# Minibinder design review: a bacterial DUF4376 domain-containing protein

Target, a bacterial DUF4376 domain-containing protein (possibly a single domain of it): MKRTKLELVKIIKLQEVSKKYKDILSSKPKVFVKSLNIYVDGGRENKDDFKSKWELMNDNKVTTVKDADNNFHPNITKAQMKDIWSAIVMNGEAVLNEKWTKENEINQILLEDYETEDEAIAAVKAIEI

Starting binder: SDFVIELFRELVKLNKENIRQDAARIAAARKKVEENDDEDKERDEEDLAQAVLGYDRAVKQFQDSLKQFFDVFGDELDEDEVRKILFS

Predicted structure:
Amino acid sequence: MKRTKLELVKIIKLQEVSKKYKDILSSKPKVFVKSLNIYVDGGRENKDDFKSKWELMNDNKVTTVKDADNNFHPNITKAQMKDIWSAIVMNGEAVLNEKWTKENEINQILLEDYETEDEAIAAVKAIEI
Amino acid sequence: SDFVIELFRELVKLNKENIRQDAARIAAARKKVEENDDEDKERDEEDLAQAVLGYDRAVKQFQDSLKQFFDVFGDELDEDEVRKILFS
Repeated sequence: MKRTKLELVKIIKLQEVSKKYKDILSSKPKVFVKSLNIYVDGGRENKDDFKSKWELMNDNKVTTVKDADNNFHPNITKAQMKDIWSAIVMNGEAVLNEKWTKENEINQILLEDYETEDEAIAAVKAIEI
Repeated sequence: SDFVIELFRELVKLNKENIRQDAARIAAARKKVEENDDEDKERDEEDLAQAVLGYDRAVKQFQDSLKQFFDVFGDELDEDEVRKILFS
């Protein structure tokens, strides 16, 4: 079956979404940890490192954590360490949910919902990424 | 038409940049493998393998996108402009 202009415009738009969110996820974004009022480096590697440290801590010990600006924070408890890696997880989930929302917005634009193909194409191009 | 050729230009630009970025990720991952001691070597090697797979997927996406574009618009494209965009 021959693809339409709309289908190709949607494919290109979906590739733009994919590239944006690939760049965000690979950039190790700064993640705010509310309970500590600090930013930490995010991303999978940092999440795994913080989670591994959390697993080895006991309730009576504290550790020192380096924040996203290379400032050191002593007296970090096991509960606070969990807050750190949980914030990174929540950030990653929020990024993925935003990606999926944009993908759904694009995929829901159908030719039959518009009077002309040009109007459907304009709707795809209007989606802000 | 101007619309079709500009759409083609956007497709090529987006995919070339994605492939260029993936090539840079391979280079960075290879450097880590070469510089690493035994402690993190297995993780760095896995990261390199994933970067290579990502590059291969990006090349295939570009090839598939070009095929799809020509299937839809092949008869609307000026051959000289297409060659200029692809190989610029």

Every structure and binding outcome described here is a computational prediction, not a measurement.

## The helical face around target Ile12 and Gln15

Once p.Leu11His is introduced, the binder is predicted to bind far more weakly than the parent sequence, the best design so far. Leu11, in the binder's first helix, rests against target Ile12, whereas the histidine variant cannot be placed on the target with confidence. A polar ring is probably a poor substitute for leucine against this aliphatic side chain.

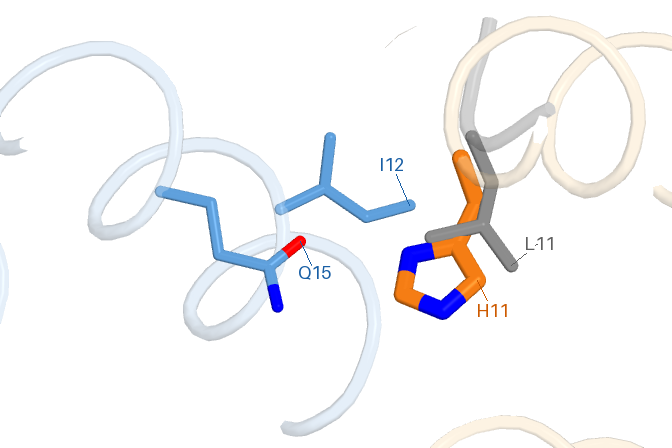
Binder p.Leu11His near target Ile12 and Gln15, with the old side chain in gray, the new one in orange and target residues in blue. Each close-up shows one of several predicted models, with close polar atoms joined by dashes; only those that persist from model to model count as bonds in the text.

With p.Leu7Ile, predicted binding suffers. Leu7, a turn earlier in the same helix, lies against target Val9 and Ile12, and the variant has no reliable bound model. Isoleucine is just as hydrophobic but branches closer to the backbone, so side-chain shape seems to matter here.

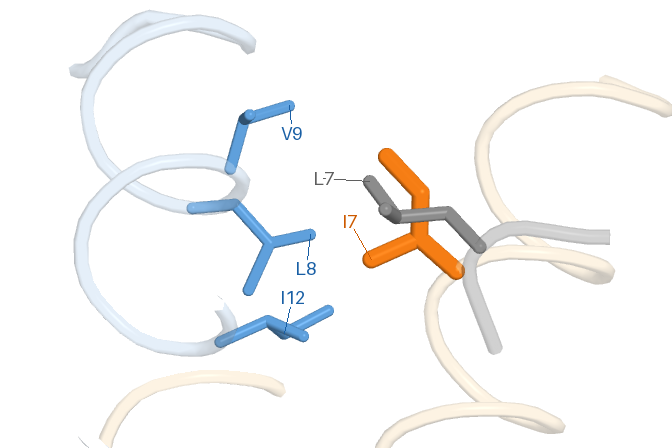
Binder p.Leu7Ile near target Leu8, Val9 and Ile12.

Modelled binding strength for the p.Ser65Glu variant seems far lower than for the parent sequence. Ser65, in the binder's second helix, hydrogen-bonds to target Gln15. With glutamate, the placement of the binder becomes uncertain. A longer, charged side chain may not fit where the small hydroxyl does.

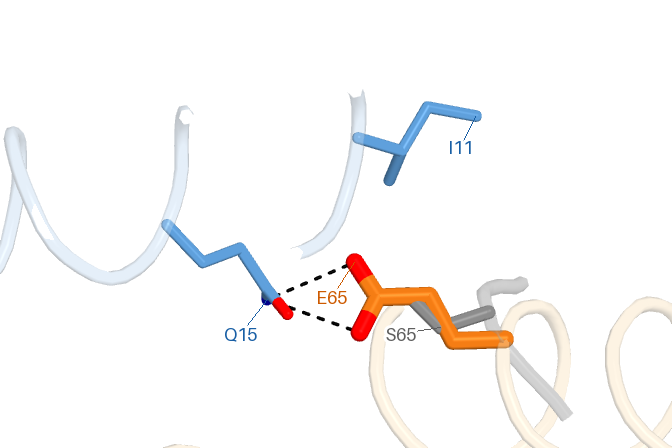
Binder p.Ser65Glu near target Ile11 and Gln15.

Incorporating p.Gln61Asn and p.Phe69Leu together is expected to reduce affinity. In the parent's second helix, Gln61 leans on target Gln15 and Phe69 on target Leu8. Both replacements are smaller, but the variant yields no dependable complex, and the loss cannot be assigned to either one.

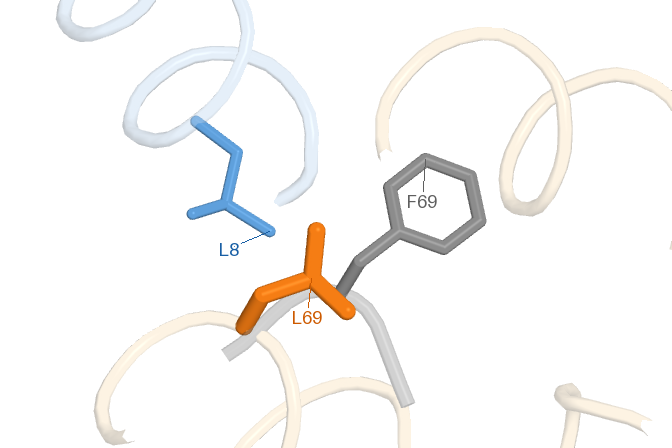
Binder p.Phe69Leu near target Leu8.

Set against the parent sequence, the p.Asn15Arg variant is predicted to bind much worse. Binder Asn15 hydrogen-bonds to target Gln15 from the first helix, and no convincing bound arrangement emerges with arginine. As at position 65, the result suggests that this glutamine is better served by a compact, neutral partner than by a long, charged one.

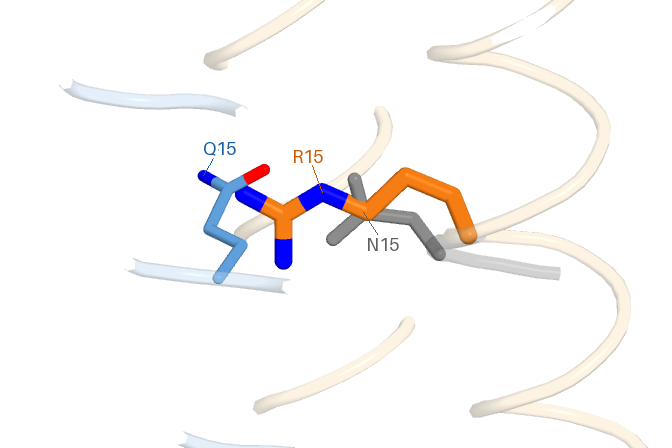
Binder p.Asn15Arg near target Gln15.

## The N-terminal patch, from target Arg3 to Ile12

Once p.Gln68Arg is introduced, the model indicates a weaker binder. Gln68, in the second helix, lies against target Arg3 and hydrogen-bonds to it. The variant's position on the target is unresolved. Putting one positive charge beside another is a plausible cause.

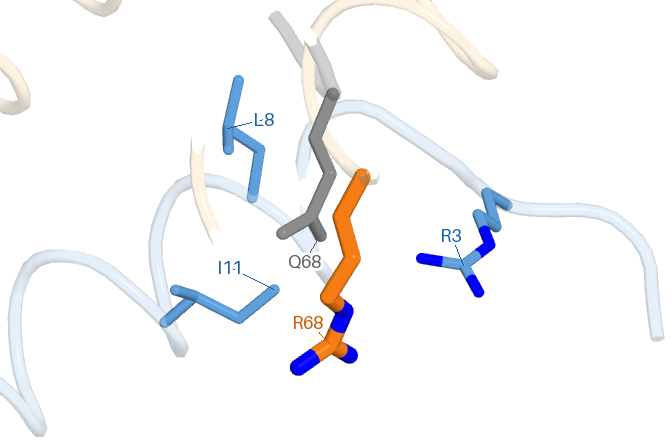
Binder p.Gln68Arg near target Arg3, Leu8 and Ile11.

For p.Leu7Phe combined with p.Leu14Lys, computed binding suffers badly. The parent's Leu7 covers target Val9 and Ile12, while its Leu14 lies along target Gln15, Glu16 and Lys19. No trustworthy complex is obtained for the variant. The aromatic ring may crowd its site, or the new lysine may be repelled by target Lys19, but the two effects cannot be separated.

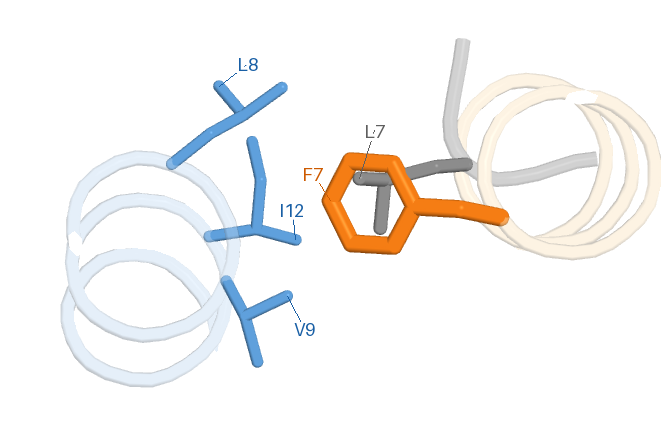
Binder p.Leu7Phe near target Leu8, Val9 and Ile12.

Predicted binding strength for the p.Gln68Ile variant is higher than for the parent sequence. Isoleucine gives up the hydrogen bond to target Arg3, but stays against that residue and also reaches target Ile11. Arginine has a nonpolar stem beneath its charged tip, so a hydrophobic side chain can suit both neighbors. The added packing apparently outweighs the lost bond, and Ile68 joins the parent sequence.

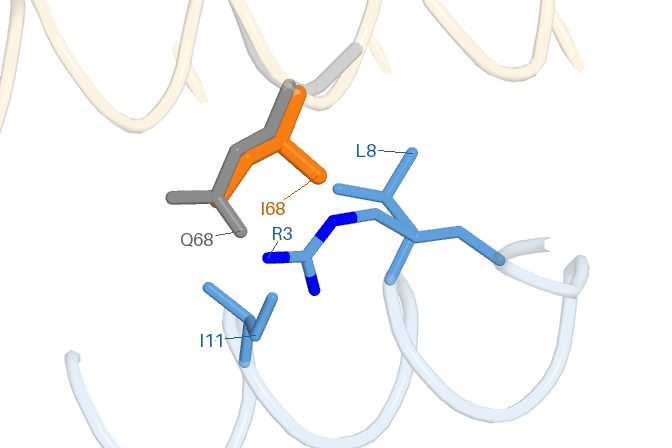
Binder p.Gln68Ile near target Arg3, Leu8 and Ile11.

Incorporating p.Val72Ile is not expected to alter affinity appreciably. Val72, a turn further along the second helix, touches target Arg3, and the larger isoleucine extends to target Thr4 as well. That extra contact brings no clear benefit, so the parent keeps valine.

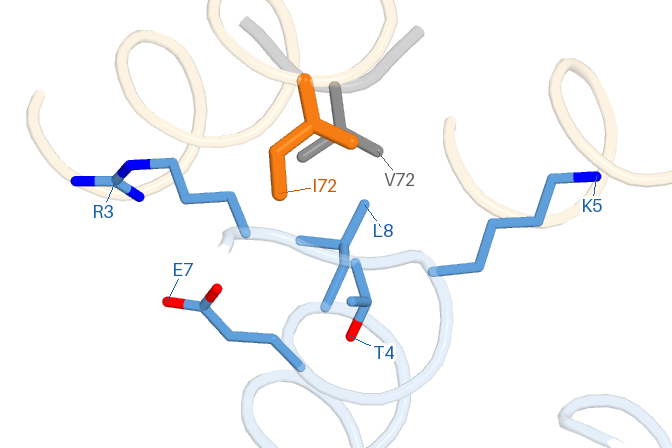
Binder p.Val72Ile near target Arg3, Thr4, Lys5, Glu7 and Leu8.

Compared with the parent sequence, the p.Phe73Met variant is predicted to bind better. Methionine meets the same target residues as the phenylalanine it replaces in the second helix, Lys5 and Leu8. The contacts change nearby: binder Phe3 gains target Lys5, and binder Val72 gains target Thr4 and Leu8. A slimmer, more flexible side chain may let these neighbors settle closer. Met73 is carried forward.

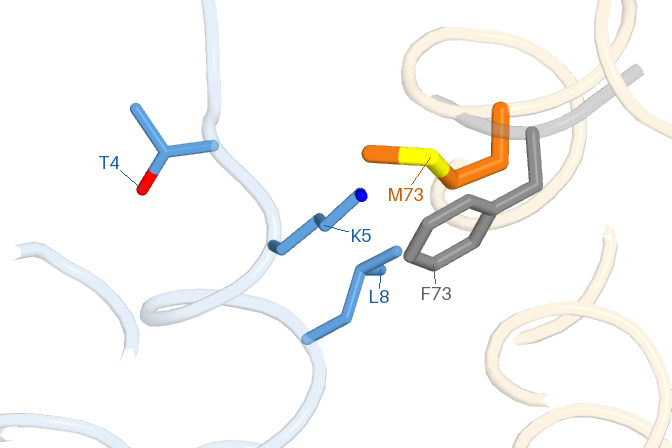
Binder p.Phe73Met near target Thr4, Lys5 and Leu8.

Once p.Asp71Glu is introduced, the modelled binder is neither tighter nor weaker. Asp71, in the second helix, has no lasting contact with the target, while the longer glutamate forms a salt bridge with target Arg3. Meanwhile binder Phe3 loses its contact with target Lys5. The changes may cancel, or the bridge may be worth little in competition with water. The substitution is not kept.

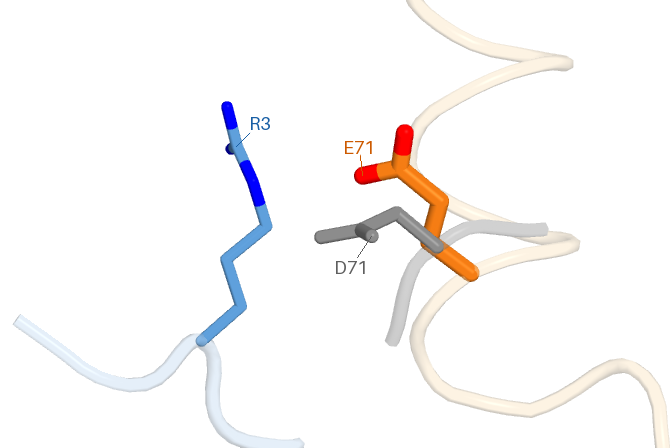
Binder p.Asp71Glu near target Arg3.

## The connecting loop and the interface margins

With p.Glu39Gly, predicted binding is essentially unaffected. Position 39 is in the loop between the binder's helices, and neither residue there engages the target consistently. Elsewhere, binder Glu10 comes close to the like-charged target Glu16, at no evident cost. The parent sequence stays as it is.

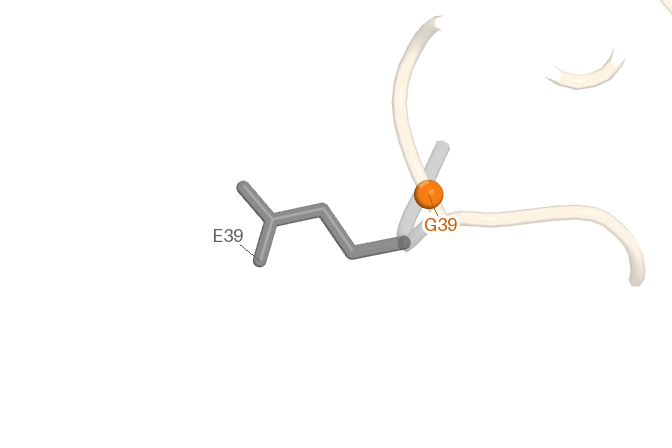
Binder p.Glu39Gly, with no target residue close enough to be drawn.

Computed binding strength for the variant carrying p.Asp22Ser and p.Val72Ile seems level with the parent sequence. Serine removes the first helix's salt bridge from Asp22 to target Lys22, and the hydrogen bond from binder Gln21 to target Lys19 also disappears. Ile72 touches target Arg3, Thr4 and Leu8, just as valine now does. These polar links look dispensable, although a gain at position 72 could be masking a loss. Neither substitution is adopted.

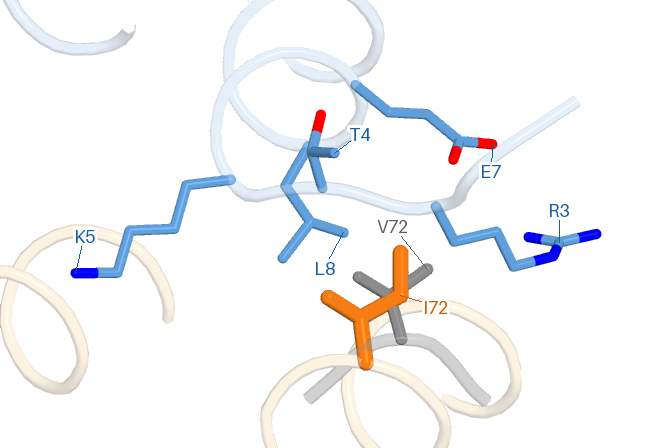
Binder p.Val72Ile near target Arg3, Thr4, Lys5, Glu7 and Leu8.

Incorporating p.Gln63Arg is predicted to leave affinity about the same. Neither side chain at this second-helix position holds a contact with the target, which probably explains why the added charge is tolerated. Binder Leu14 picks up target Lys19 without a clear benefit, and the parent retains Gln63.

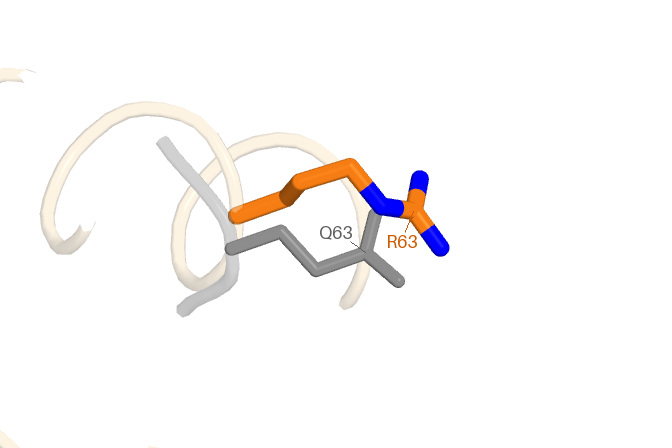
Binder p.Gln63Arg, with no target residue close enough to be drawn.

## Along the target helix, from Lys5 to Lys19

Against the parent sequence, the variant with p.Phe69Ala and p.Val72Ile is judged a better binder in the prediction. Ala69 still touches target Leu8 despite losing the ring. Ile72 adds target Lys5 to valine's contacts with Arg3, Thr4 and Leu8. Binder Met73 lets go of target Lys5, and binder Glu76 forms a salt bridge with it.

Removing bulk at position 69 may let the helix reseat with the larger residue at 72. Earlier variants with Ile72 were level with their parents, which hints that alanine contributes, but it is never tested alone. Nor is shrinking position 69 a general rule, since the variant pairing Leu69 with Asn61 fared worse. Ala69 and Ile72 are carried forward together.

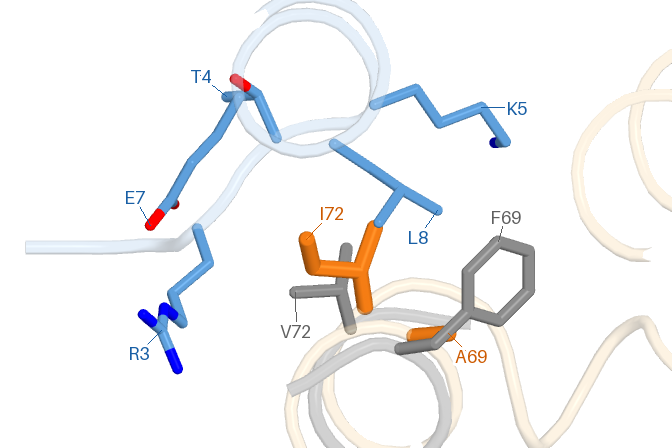
Binder p.Phe69Ala and p.Val72Ile near target Arg3, Thr4, Lys5, Glu7 and Leu8.

Once p.Leu14Val and p.Asn18Thr are introduced, the binder is predicted to become tighter. In the first helix, Val14 keeps leucine's contacts with target Gln15 and Glu16 and adds Lys19. Position 18 stays marginal: asparagine grazes target Lys22, and threonine grazes target Lys19. Salt bridges appear from binder Glu10 to target Lys125 and from binder Glu17 to target Lys19, although binder Lys32 also approaches the like-charged target Lys28. The more compact side chains may allow a small shift that favors the bridges. Neither substitution can be credited alone, and both enter the parent sequence.

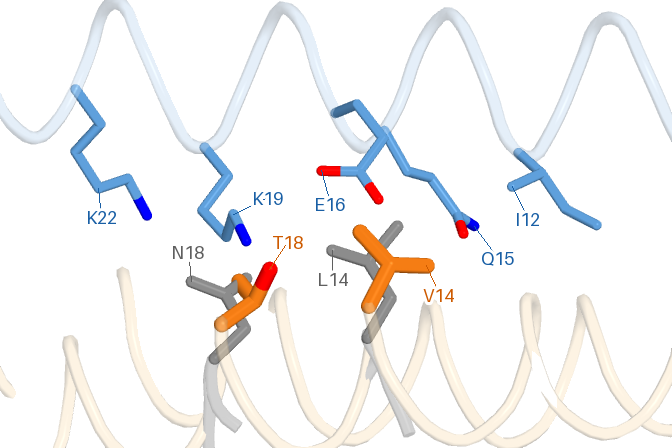
Binder p.Leu14Val and p.Asn18Thr near target Ile12, Gln15, Glu16, Lys19 and Lys22.

## Target Ile12 and Arg44

When p.Leu11His is made in this updated parent, predicted binding suffers severely. Binder Leu11 still rests on target Ile12, and histidine again leaves the complex poorly defined. The gains elsewhere do not make up for it, which strengthens the inference that this site needs nonpolar packing. Leucine stays.

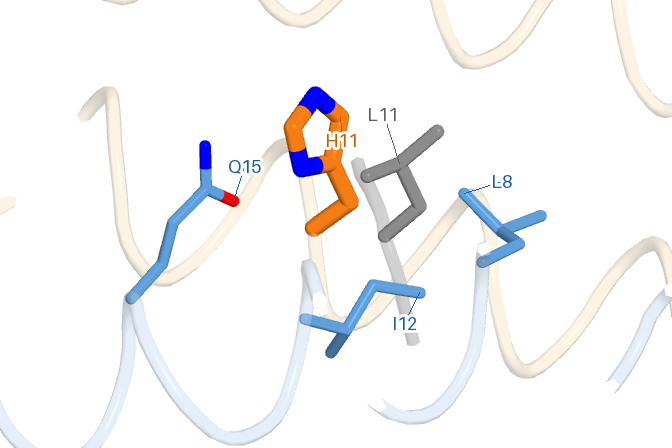
Binder p.Leu11His near target Leu8, Ile12 and Gln15.

Modelled binding strength for the p.Gln50Arg variant seems on a par with the parent sequence. Gln50, in the second helix, makes no persistent target contact, while arginine comes near target Arg44. The like charges carry no clear penalty, perhaps because flexible side chains have room to avoid each other here. The substitution is not retained.

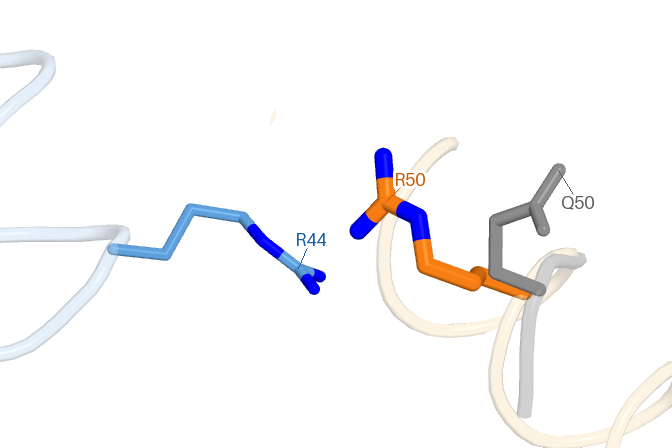
Binder p.Gln50Arg near target Arg44.

## The resulting design

The best design carries p.Leu14Val, p.Asn18Thr, p.Gln68Ile, p.Phe69Ala, p.Val72Ile and p.Phe73Met. It is predicted to bind far better than the starting binder, and its interface is modelled with confidence.

Final binder: SDFVIELFRELVKVNKETIRQDAARIAAARKKVEENDDEDKERDEEDLAQAVLGYDRAVKQFQDSLKIAFDIMGDELDEDEVRKILFS

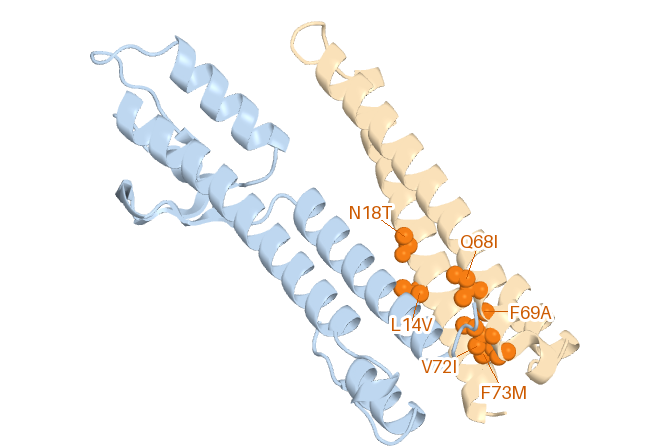
The whole final complex, with the target in pale blue, the binder in pale orange and the side chains that differ from the start as orange spheres.

## What this target wants from a binder

The predictions favor close aliphatic packing along the target's N-terminal helix. Binder Leu7 covers target Leu8, Val9 and Ile12, and binder Leu11 also meets Ile12. Both are best left as leucine: histidine at 11 is strongly disfavored, and even isoleucine at 7 lowers predicted binding.

Around target Gln15, the models favor the neutral hydrogen-bonding partners Asn15 and Ser65, with Gln61 alongside. Arginine at 15 and glutamate at 65 are to be avoided. Nearby, the compact Val14 and Thr18 are favored as a pair.

On the patch from target Arg3 to Ile11, the preference is for nonpolar, non-aromatic binder side chains: Ile68, Met73, and Ala69 together with Ile72. Arginine at 68, beside target Arg3, is disfavored.

Salt bridges border this core in the final model, including binder Glu10, Glu17 and Glu76 with target Lys125, Lys19 and Lys5, though none is tested on its own. Variants that change charge at binder positions 22, 39, 50 and 63, or add a bridge from 71, leave predicted binding about level. The predictions therefore favor refining the fit of the core over adjusting charges at its edge.